# Mutations in a minibinder against SpoIIID

The site on SpoIIID, a sporulation transcriptional regulator from Clostridium, posed a mixed chemical problem. Its largely helical surface places leucine and isoleucine among lysines and polar amides, so a binder must cover hydrocarbon while leaving polar groups with partners or access to water.

Target sequence: MKSKLIEKNKRILKEAQFMVDGKHTLRTTARHFNVSKSAVHLDVTKDLKKLNYPLYLEVQKVIAFNKSQRAKRAGLGMKKRKENSNVEK

Starting 71-residue minibinder: SERAFIAPIDSRGTADGRIPDTGERVTLTLDPAEVRPDTTLTAPIDPRRRVELVPVKVGKTLYAVGVVRPQ

Predicted complex (target, then binder):
Amino acid sequence: MKSKLIEKNKRILKEAQFMVDGKHTLRTTARHFNVSKSAVHLDVTKDLKKLNYPLYLEVQKVIAFNKSQRAKRAGLGMKKRKENSNVEK
Amino acid sequence: SERAFIAPIDSRGTADGRIPDTGERVTLTLDPAEVRPDTTLTAPIDPRRRVELVPVKVGKTLYAVGVVRPQ
């Protein structure tokens, strides 16, 4: 009595909850569920929107948050100048 | 082809939702004593259709995650 659609939709809901609970990235989520990153992305964008719209919105916030954190980390790495360096003369 | 059914299950075992593909409203009555995560349940819609489902915990809510089947 096991439907592949039931199992897929169950996994999608669990992926979404995992992402929301821990602000996990698509990559971390894919690793946790042993599926591809592409599969997780489709699960939480295309399919989840129809299955559970409020949870879809929460996941979109997590994706945006994680994207923002990567941008800050990249900018922070470029901004390492220190004012207390000695002047060359 | 299979039609998905997904709806929250209340404390009385009632799952009231819509089939996403068609918009048809469906109300299932489940035995609350049988509603447990990851168990397979079956509930009739009408004499010609039933829903085969698994309760799935999402946050604090159990969801009936199912498919509509004939008979």
């Amino acid at each position: 009595m096991k439907s592949k659609l039931i199992e897929k939709n169950k996994r999608i809901l669990k992926e979404a909850q995992f992402m929301v609970d821990g602000k996990h990235t698509l990559r971390t989520t894919a690793r946790h569920f042993n599926v591809s990153k592409s599969a997780v992305h489709l699960d939480v964008t295309k399919d989840l929107k129809k299955l559970n719209y409020p949870l879809y919105l929460e996941v979109q916030k997590v994706i945006a948050f994680n994207k923002s954190q990567r941008a800050k980390r990249a900018g922070l790495g470029m901004k390492k100048r220190k004012e207390n360096s000695n002047v060359e003369k | 082809s299979e039609r998905a059914f997904i709806a929250p299950i209340d404390s009385r075992g009632t799952a009231d939702g819509r089939i996403p593909d068609t918009g048809e409203r469906v109300t299932l009555t489940l035995d609350p004593a049988e509603v447990r995560p990851d168990t397979t349940l079956t509930a009739p819609i009408d004499p010609r259709r039933r829903v085969e489902l698994v309760p799935v915990k999402v946050g604090k809510t159990l969801y009936a995650v199912g498919v509509v089947r004939p008979q």

All structures and binding effects described here were computed, not measured. Each candidate was compared with its parent sequence, the best design at that point. Mutations were always in the binder.

## Tryptophan in place of Val65

Val65, on strand 6, lay against target Ile6 and Asn9. When introduced here, tryptophan was predicted to impair binding severely. The candidate could not be placed reliably on the target, possibly because the indole was too large for the space.

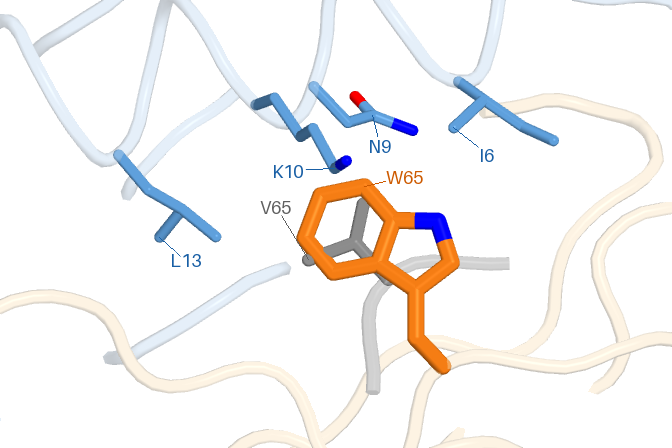
Tryptophan (orange) in place of Val65 (gray), with target Ile6, Asn9, Lys10 and Leu13 in blue. Throughout, dashed lines are the polar contacts of just the one model drawn; the text counts only contacts that most of the models share.

## Phenylalanine in place of Leu30

Leu30, on strand 3, had no persistent target contact. The candidate with phenylalanine was expected to bind about as avidly as the parent sequence, which was retained. The ring also found no partner, probably explaining the neutral result.

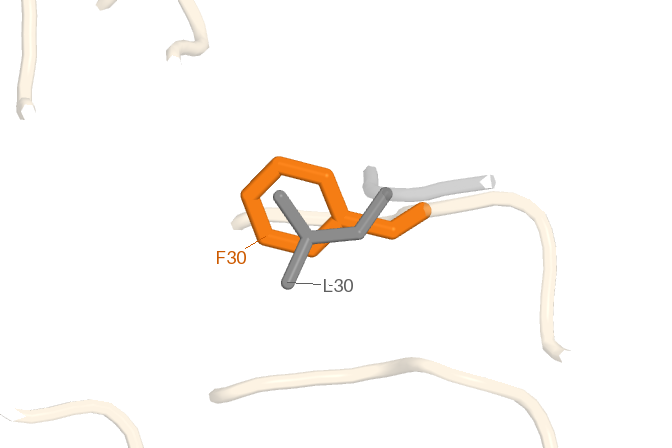
Phenylalanine in place of Leu30, with no target residue close enough to draw.

## Arginine in place of Val54

Val54, on strand 5, touched target Ile6. With arginine there, predicted binding was far weaker, and no dependable arrangement emerged. A long, charged side chain probably suited this hydrophobic contact poorly, and nearby target Lys10 may have repelled it.

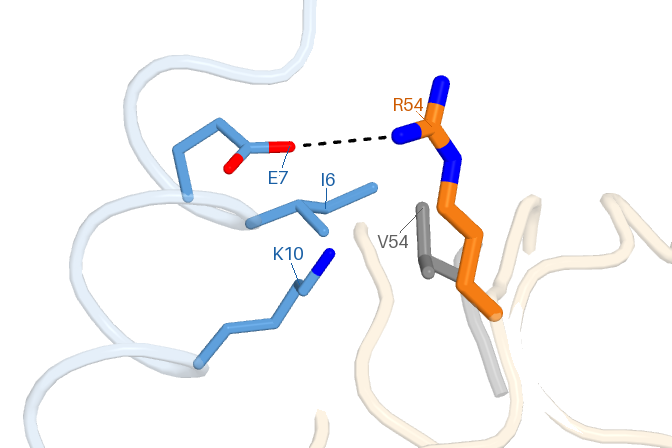
Arginine in place of Val54, with target Ile6, Glu7 and Lys10.

## Tryptophan in place of Asp38

Asp38, on strand 4, formed a salt bridge with target Lys10. For modelled binding, tryptophan was highly detrimental. The binder's position became uncertain, which could reflect the lost charge, the added bulk or both.

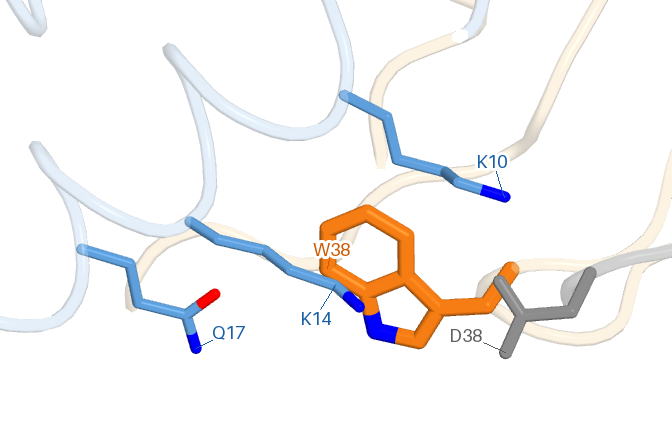
Tryptophan in place of Asp38, with target Lys10, Lys14 and Gln17.

## Phenylalanine in place of Pro55

Pro55, on strand 5, made no consistent target contact. Introducing phenylalanine improved predicted binding, and this candidate became the parent sequence.

Phe55 did not engage the target either, but other contacts changed. Binder Ile6 exchanged target Asn9 for Asn52, and binder Val56 gained target Leu13. Binder Lys57 lost its backbone hydrogen bond to target Lys14, and binder Val67 left target Ser3. Proline lacks an amide hydrogen and disrupts sheets, so replacing it may have let the strand settle better.

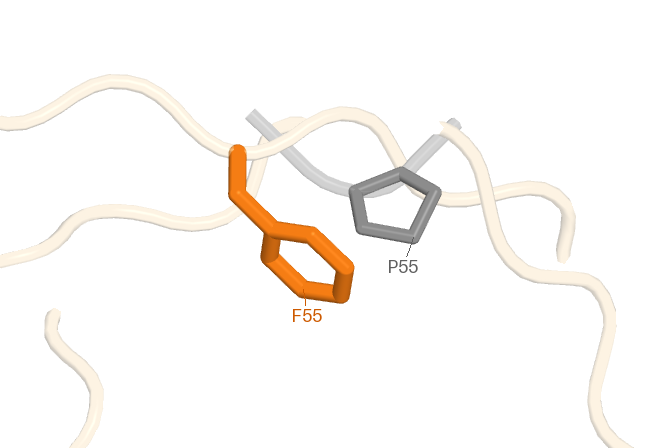
Phenylalanine in place of Pro55, with no target residue within drawing range.

## Phenylalanine in place of Leu53

Leu53, on strand 5, grazed target Ile6. The candidate with phenylalanine was expected to bind far less avidly than the parent sequence. The ring's contact was equally marginal, while binder Ile6 traded target Leu13 and Asn52 for Asn9, and binder Val56 lost target Lys14. The extra bulk may have disturbed the sheet's fit.

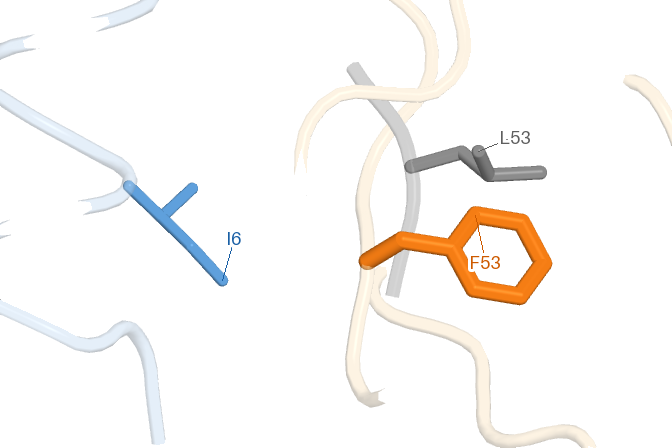
Phenylalanine in place of Leu53, beside target Ile6.

## Valine in place of Pro20

Pro20, in a loop, rested on target Lys50 and Leu51. With valine, computed binding was much weaker and the complex was poorly defined. Proline's rigid ring may have shaped the loop for this contact.

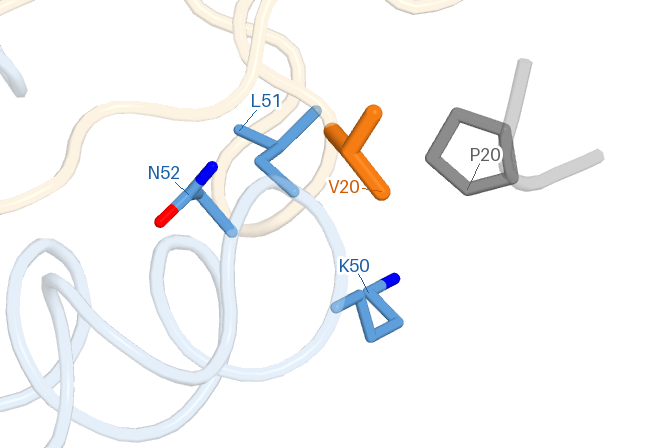
Valine in place of Pro20, overlaid on the earlier pose with target Lys50, Leu51 and Asn52.

## Arginine in place of Tyr63

Tyr63, on strand 6, contacted target Leu13 and Leu55. Arginine was strongly detrimental to predicted binding. No reliable binding mode remained, plausibly because a charged group replaced an aromatic ring against the leucines.

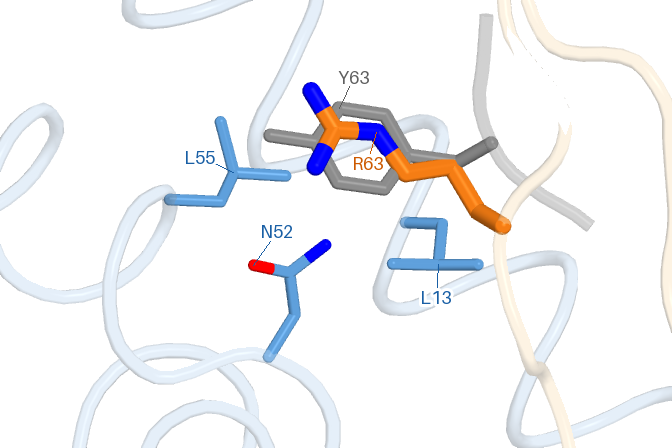
Arginine in place of Tyr63, with target Leu13, Asn52 and Leu55.

## Aspartate in place of Val65

Val65 now lay against target Asn9 and Leu13. When introduced here, aspartate greatly impaired modelled binding. The binder sat differently, with Asp65 touching target Ile6 and forming salt bridges to target Lys2 and Lys10. These apparently did not compensate for the original fit. Together with the tryptophan result, this suggested a need for a compact, nonpolar side chain.

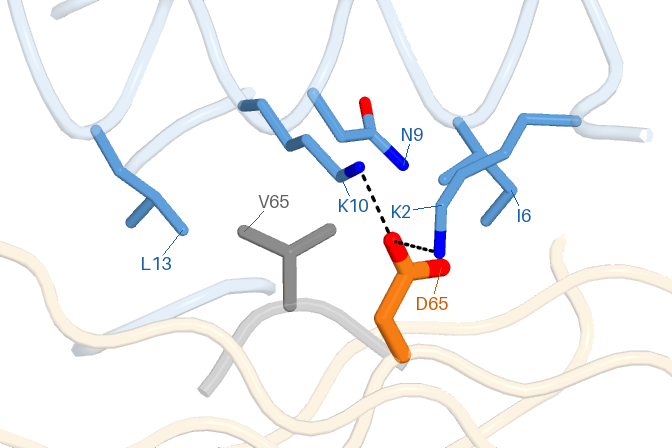
Aspartate in place of Val65, with target Lys2, Ile6, Asn9, Lys10 and Leu13.

## Valine in place of Ile6

Binder Ile6, on strand 1, touched target Leu13, Leu51 and Asn52. The candidate with valine was expected to bind more avidly, and it became the parent sequence. Val6 kept the same partners, and binder Glu2 gained a hydrogen bond to target Ser3. The slightly shorter side chain may have fitted more comfortably while preserving hydrophobic contact.

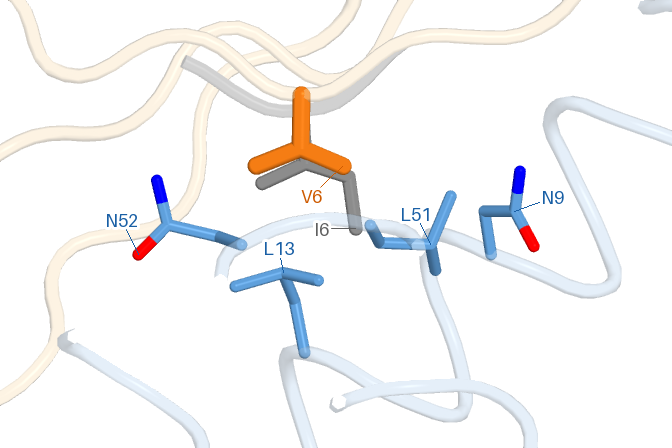
Valine in place of binder Ile6, with target Asn9, Leu13, Leu51 and Asn52.

## Glutamate in place of Arg3

Arg3, in a loop, had no regular partner on the target. With glutamate, predicted binding was far weaker. Glu3 likewise had no partner, but binder Val58 moved from target Val20 to Leu13. Binder Val56 lost target Gln17, and binder Gly59 lost its backbone hydrogen bond to target Asp21. Local contacts did not explain these distant changes.

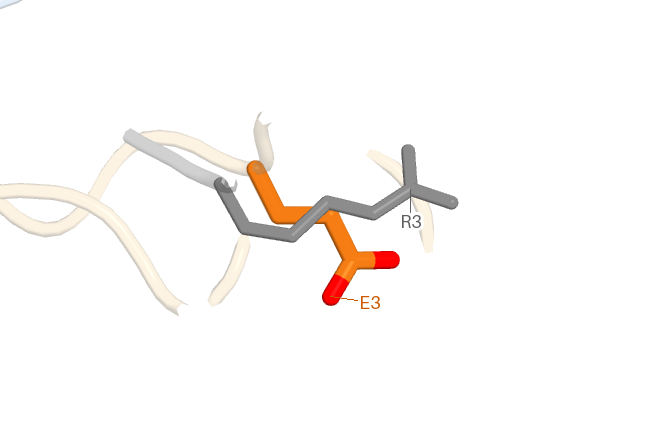
Glutamate in place of Arg3, with no target residue near enough to show.

## Phenylalanine in place of Leu53, with Val6 present

In the updated parent sequence, Leu53 still only brushed target Ile6. Phenylalanine was again highly detrimental to computed binding. The ring made no lasting contact, binder Val56 exchanged target Gln17 for Lys10, and binder Asp38 lost its salt bridge, by then with target Lys14. The harm again appeared indirect.

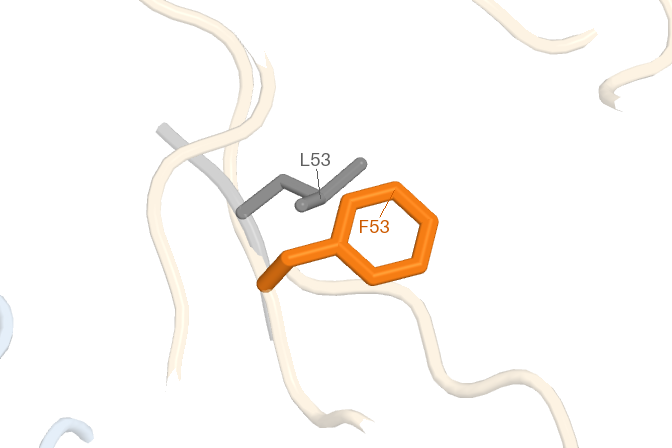
Phenylalanine in place of Leu53, with no target residue close enough to appear.

## Phenylalanine in place of Tyr63

Tyr63 still met target Leu13 and Leu55. Introducing phenylalanine, which removes only the hydroxyl, sharply impaired predicted binding. The binder could not be positioned with confidence, suggesting that an aromatic ring alone was insufficient. The contacts did not reveal the hydroxyl's role.

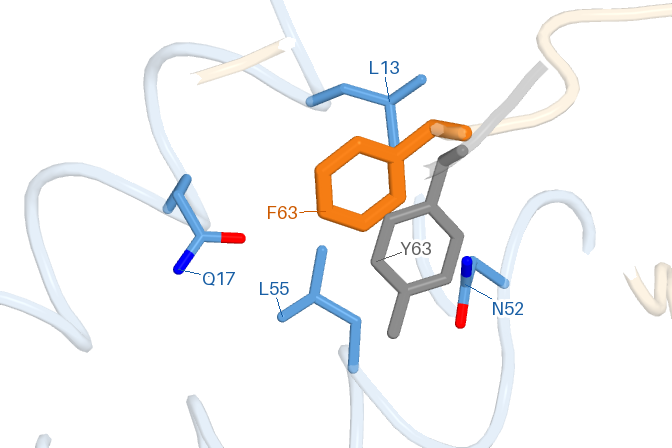
Phenylalanine in place of Tyr63, with target Leu13, Gln17, Asn52 and Leu55.

## Aspartate in place of Ala4

Ala4, on strand 1, touched target Leu5. The candidate with aspartate was expected to bind much less avidly. In a shifted pose, Asp4 formed a salt bridge with target Lys10, and binder Tyr63 hydrogen-bonded to target Gln17. However, binder Asp38, Val54 and Val56 lost target Lys14, Lys10 and Leu13, respectively. The new charge may have drawn the binder out of a better arrangement.

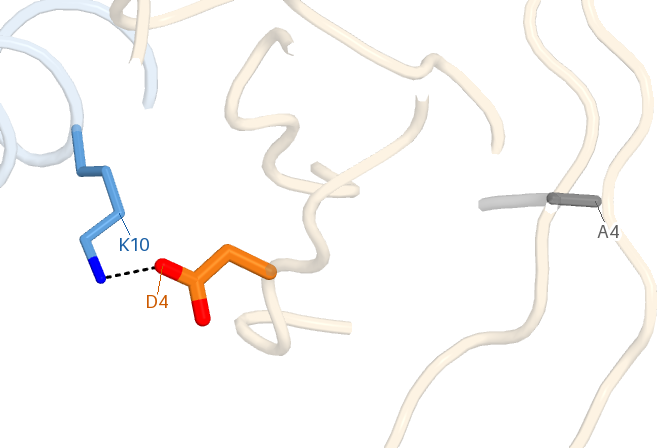
Aspartate in place of Ala4 beside target Lys10, with the old binder overlaid on the new pose.

## Alanine in place of Lys57

Lys57, on strand 5, made a backbone hydrogen bond to target Gln17. With alanine, modelled binding was weaker. The backbone bond survived, but binder Val56 lost its contact with that glutamine, so the lysine side chain may have helped position the strand.

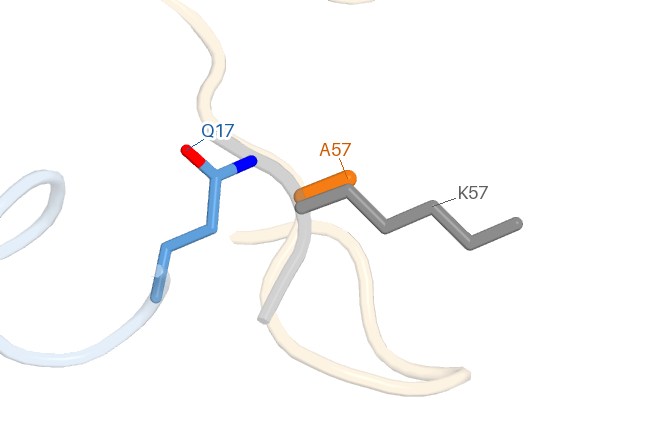
Alanine in place of Lys57, beside target Gln17.

## Alanine in place of Tyr63

The ring of Tyr63 lay against target Leu13 and Leu55. For predicted binding, alanine was severely detrimental. No well-defined complex emerged, probably because a methyl group could replace neither the ring nor its hydroxyl.

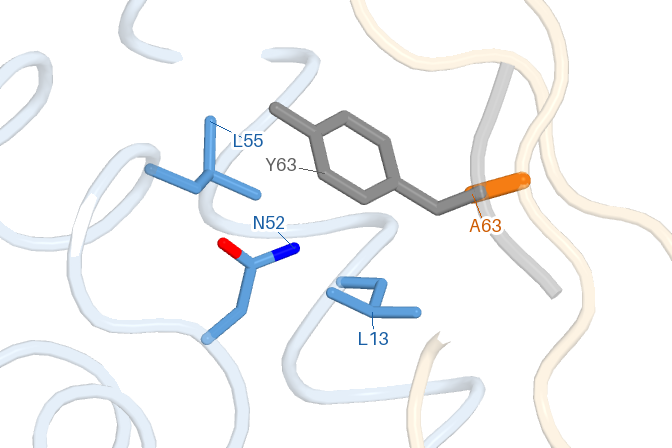
Alanine in place of Tyr63, with target Leu13, Asn52 and Leu55.

## Alanine in place of Val6

Val6 contacted target Leu13, Leu51 and Asn52. When introduced here, alanine greatly impaired computed binding and left the binder's placement unresolved. Since valine had outperformed isoleucine, the position seemed to have an optimal size, with alanine too short to fill it.

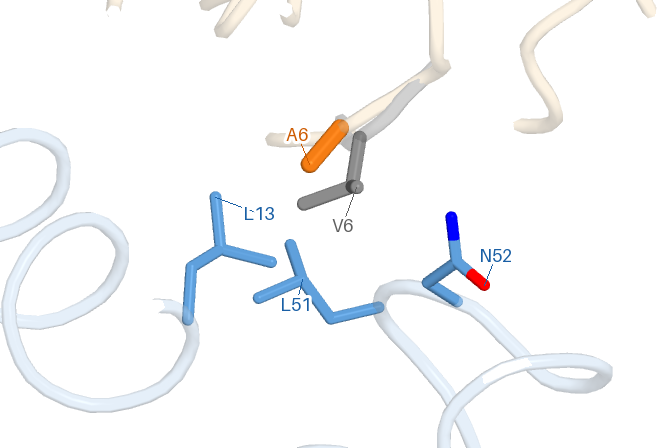
Alanine in place of Val6, with target Leu13, Leu51 and Asn52.

## Valine in place of Ala4

Ala4 rested on target Leu5. The candidate with valine was expected to bind more avidly than the parent sequence, and the mutation was carried forward. Val4 instead reached target Asn9 and Leu51. Binder Val6 gained a backbone hydrogen bond to target Asn52, while binder Glu2 lost its bond to target Ser3. Unlike aspartate, valine probably extended the nonpolar patch, and its branched shape also suits strands.

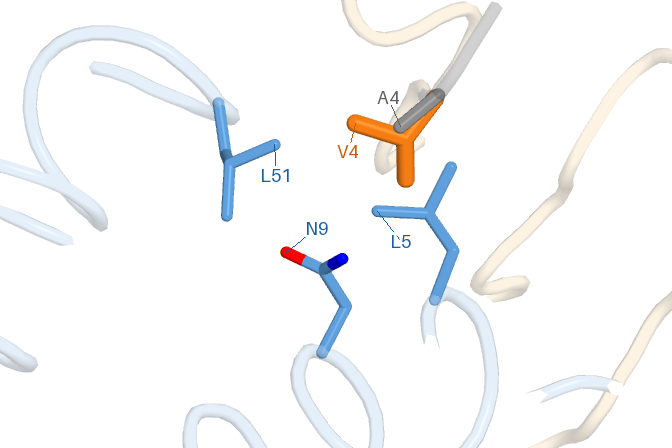
Valine in place of Ala4, with target Leu5, Asn9 and Leu51.

## Methionine in place of Ala7

Ala7, on strand 1, made glancing contact with target Asn52. With methionine, predicted binding was far weaker. The binder shifted, and Met7 only skimmed target Pro54. Binder Arg3, Tyr63 and Ala64 gained contacts, but binder Val4 lost target Asn9 and Leu51, and binder Val6 lost target Leu13. The long side chain may have displaced the strand.

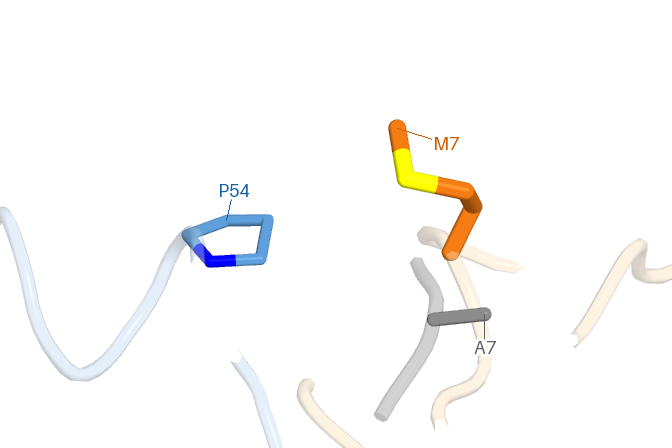
Methionine in place of Ala7 near target Pro54, with the old binder overlaid on the new pose.

## The final design and the target's preferences

The best design combined phenylalanine in place of Pro55, valine in place of Ile6 and valine in place of Ala4. It was predicted to bind far better than the starting design, with a confidently modelled interface.

Final sequence: SERVFVAPIDSRGTADGRIPDTGERVTLTLDPAEVRPDTTLTAPIDPRRRVELVFVKVGKTLYAVGVVRPQ

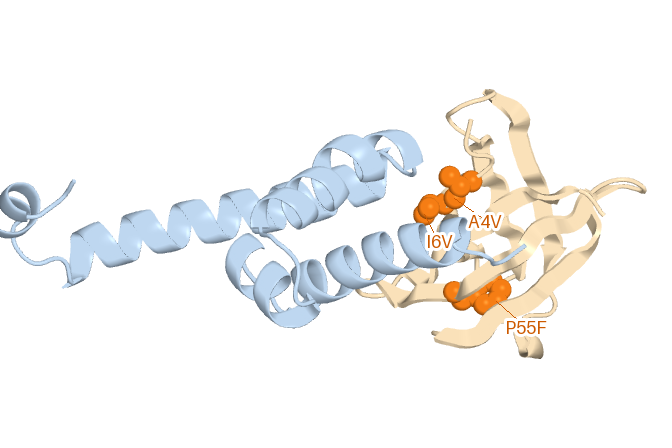
The final complex, with the target pale blue, the binder pale orange and the side chains that differ from the start as orange spheres.

The predictions favored a valine-rich sheet laid against the target's helices. Binder Val4 and Val6 together covered target Asn9, Leu13, Leu51 and Asn52, while binder Val54, Val65 and Val67 met the stretch from target Leu5 to Leu13. Binder Val56 and Val58 extended this surface to target Gln17 and Val20, although positions 56, 58 and 67 were never varied. Against target Leu13 and Leu55, binder position 63 favored tyrosine even over phenylalanine. Proline suited binder position 20, whereas phenylalanine was preferred to proline at 55, apparently indirectly.

Polar contacts completed the interface. Acidic binder residues Glu2 and Asp38 paired with target Lys8 and Lys14, and binder Val6, Lys57 and Gly59 made backbone hydrogen bonds to target Asn52, Gln17 and Asp21, respectively.

The predictions disfavored the charges tried at binder positions 4, 54, 63 and 65, even where new salt bridges formed. They also disfavored added bulk at 7, 38, 53 and 65, truncation to alanine at 6, 57 and 63, and charge reversal at 3. At the interface itself, the changes they favored were small adjustments in nonpolar size.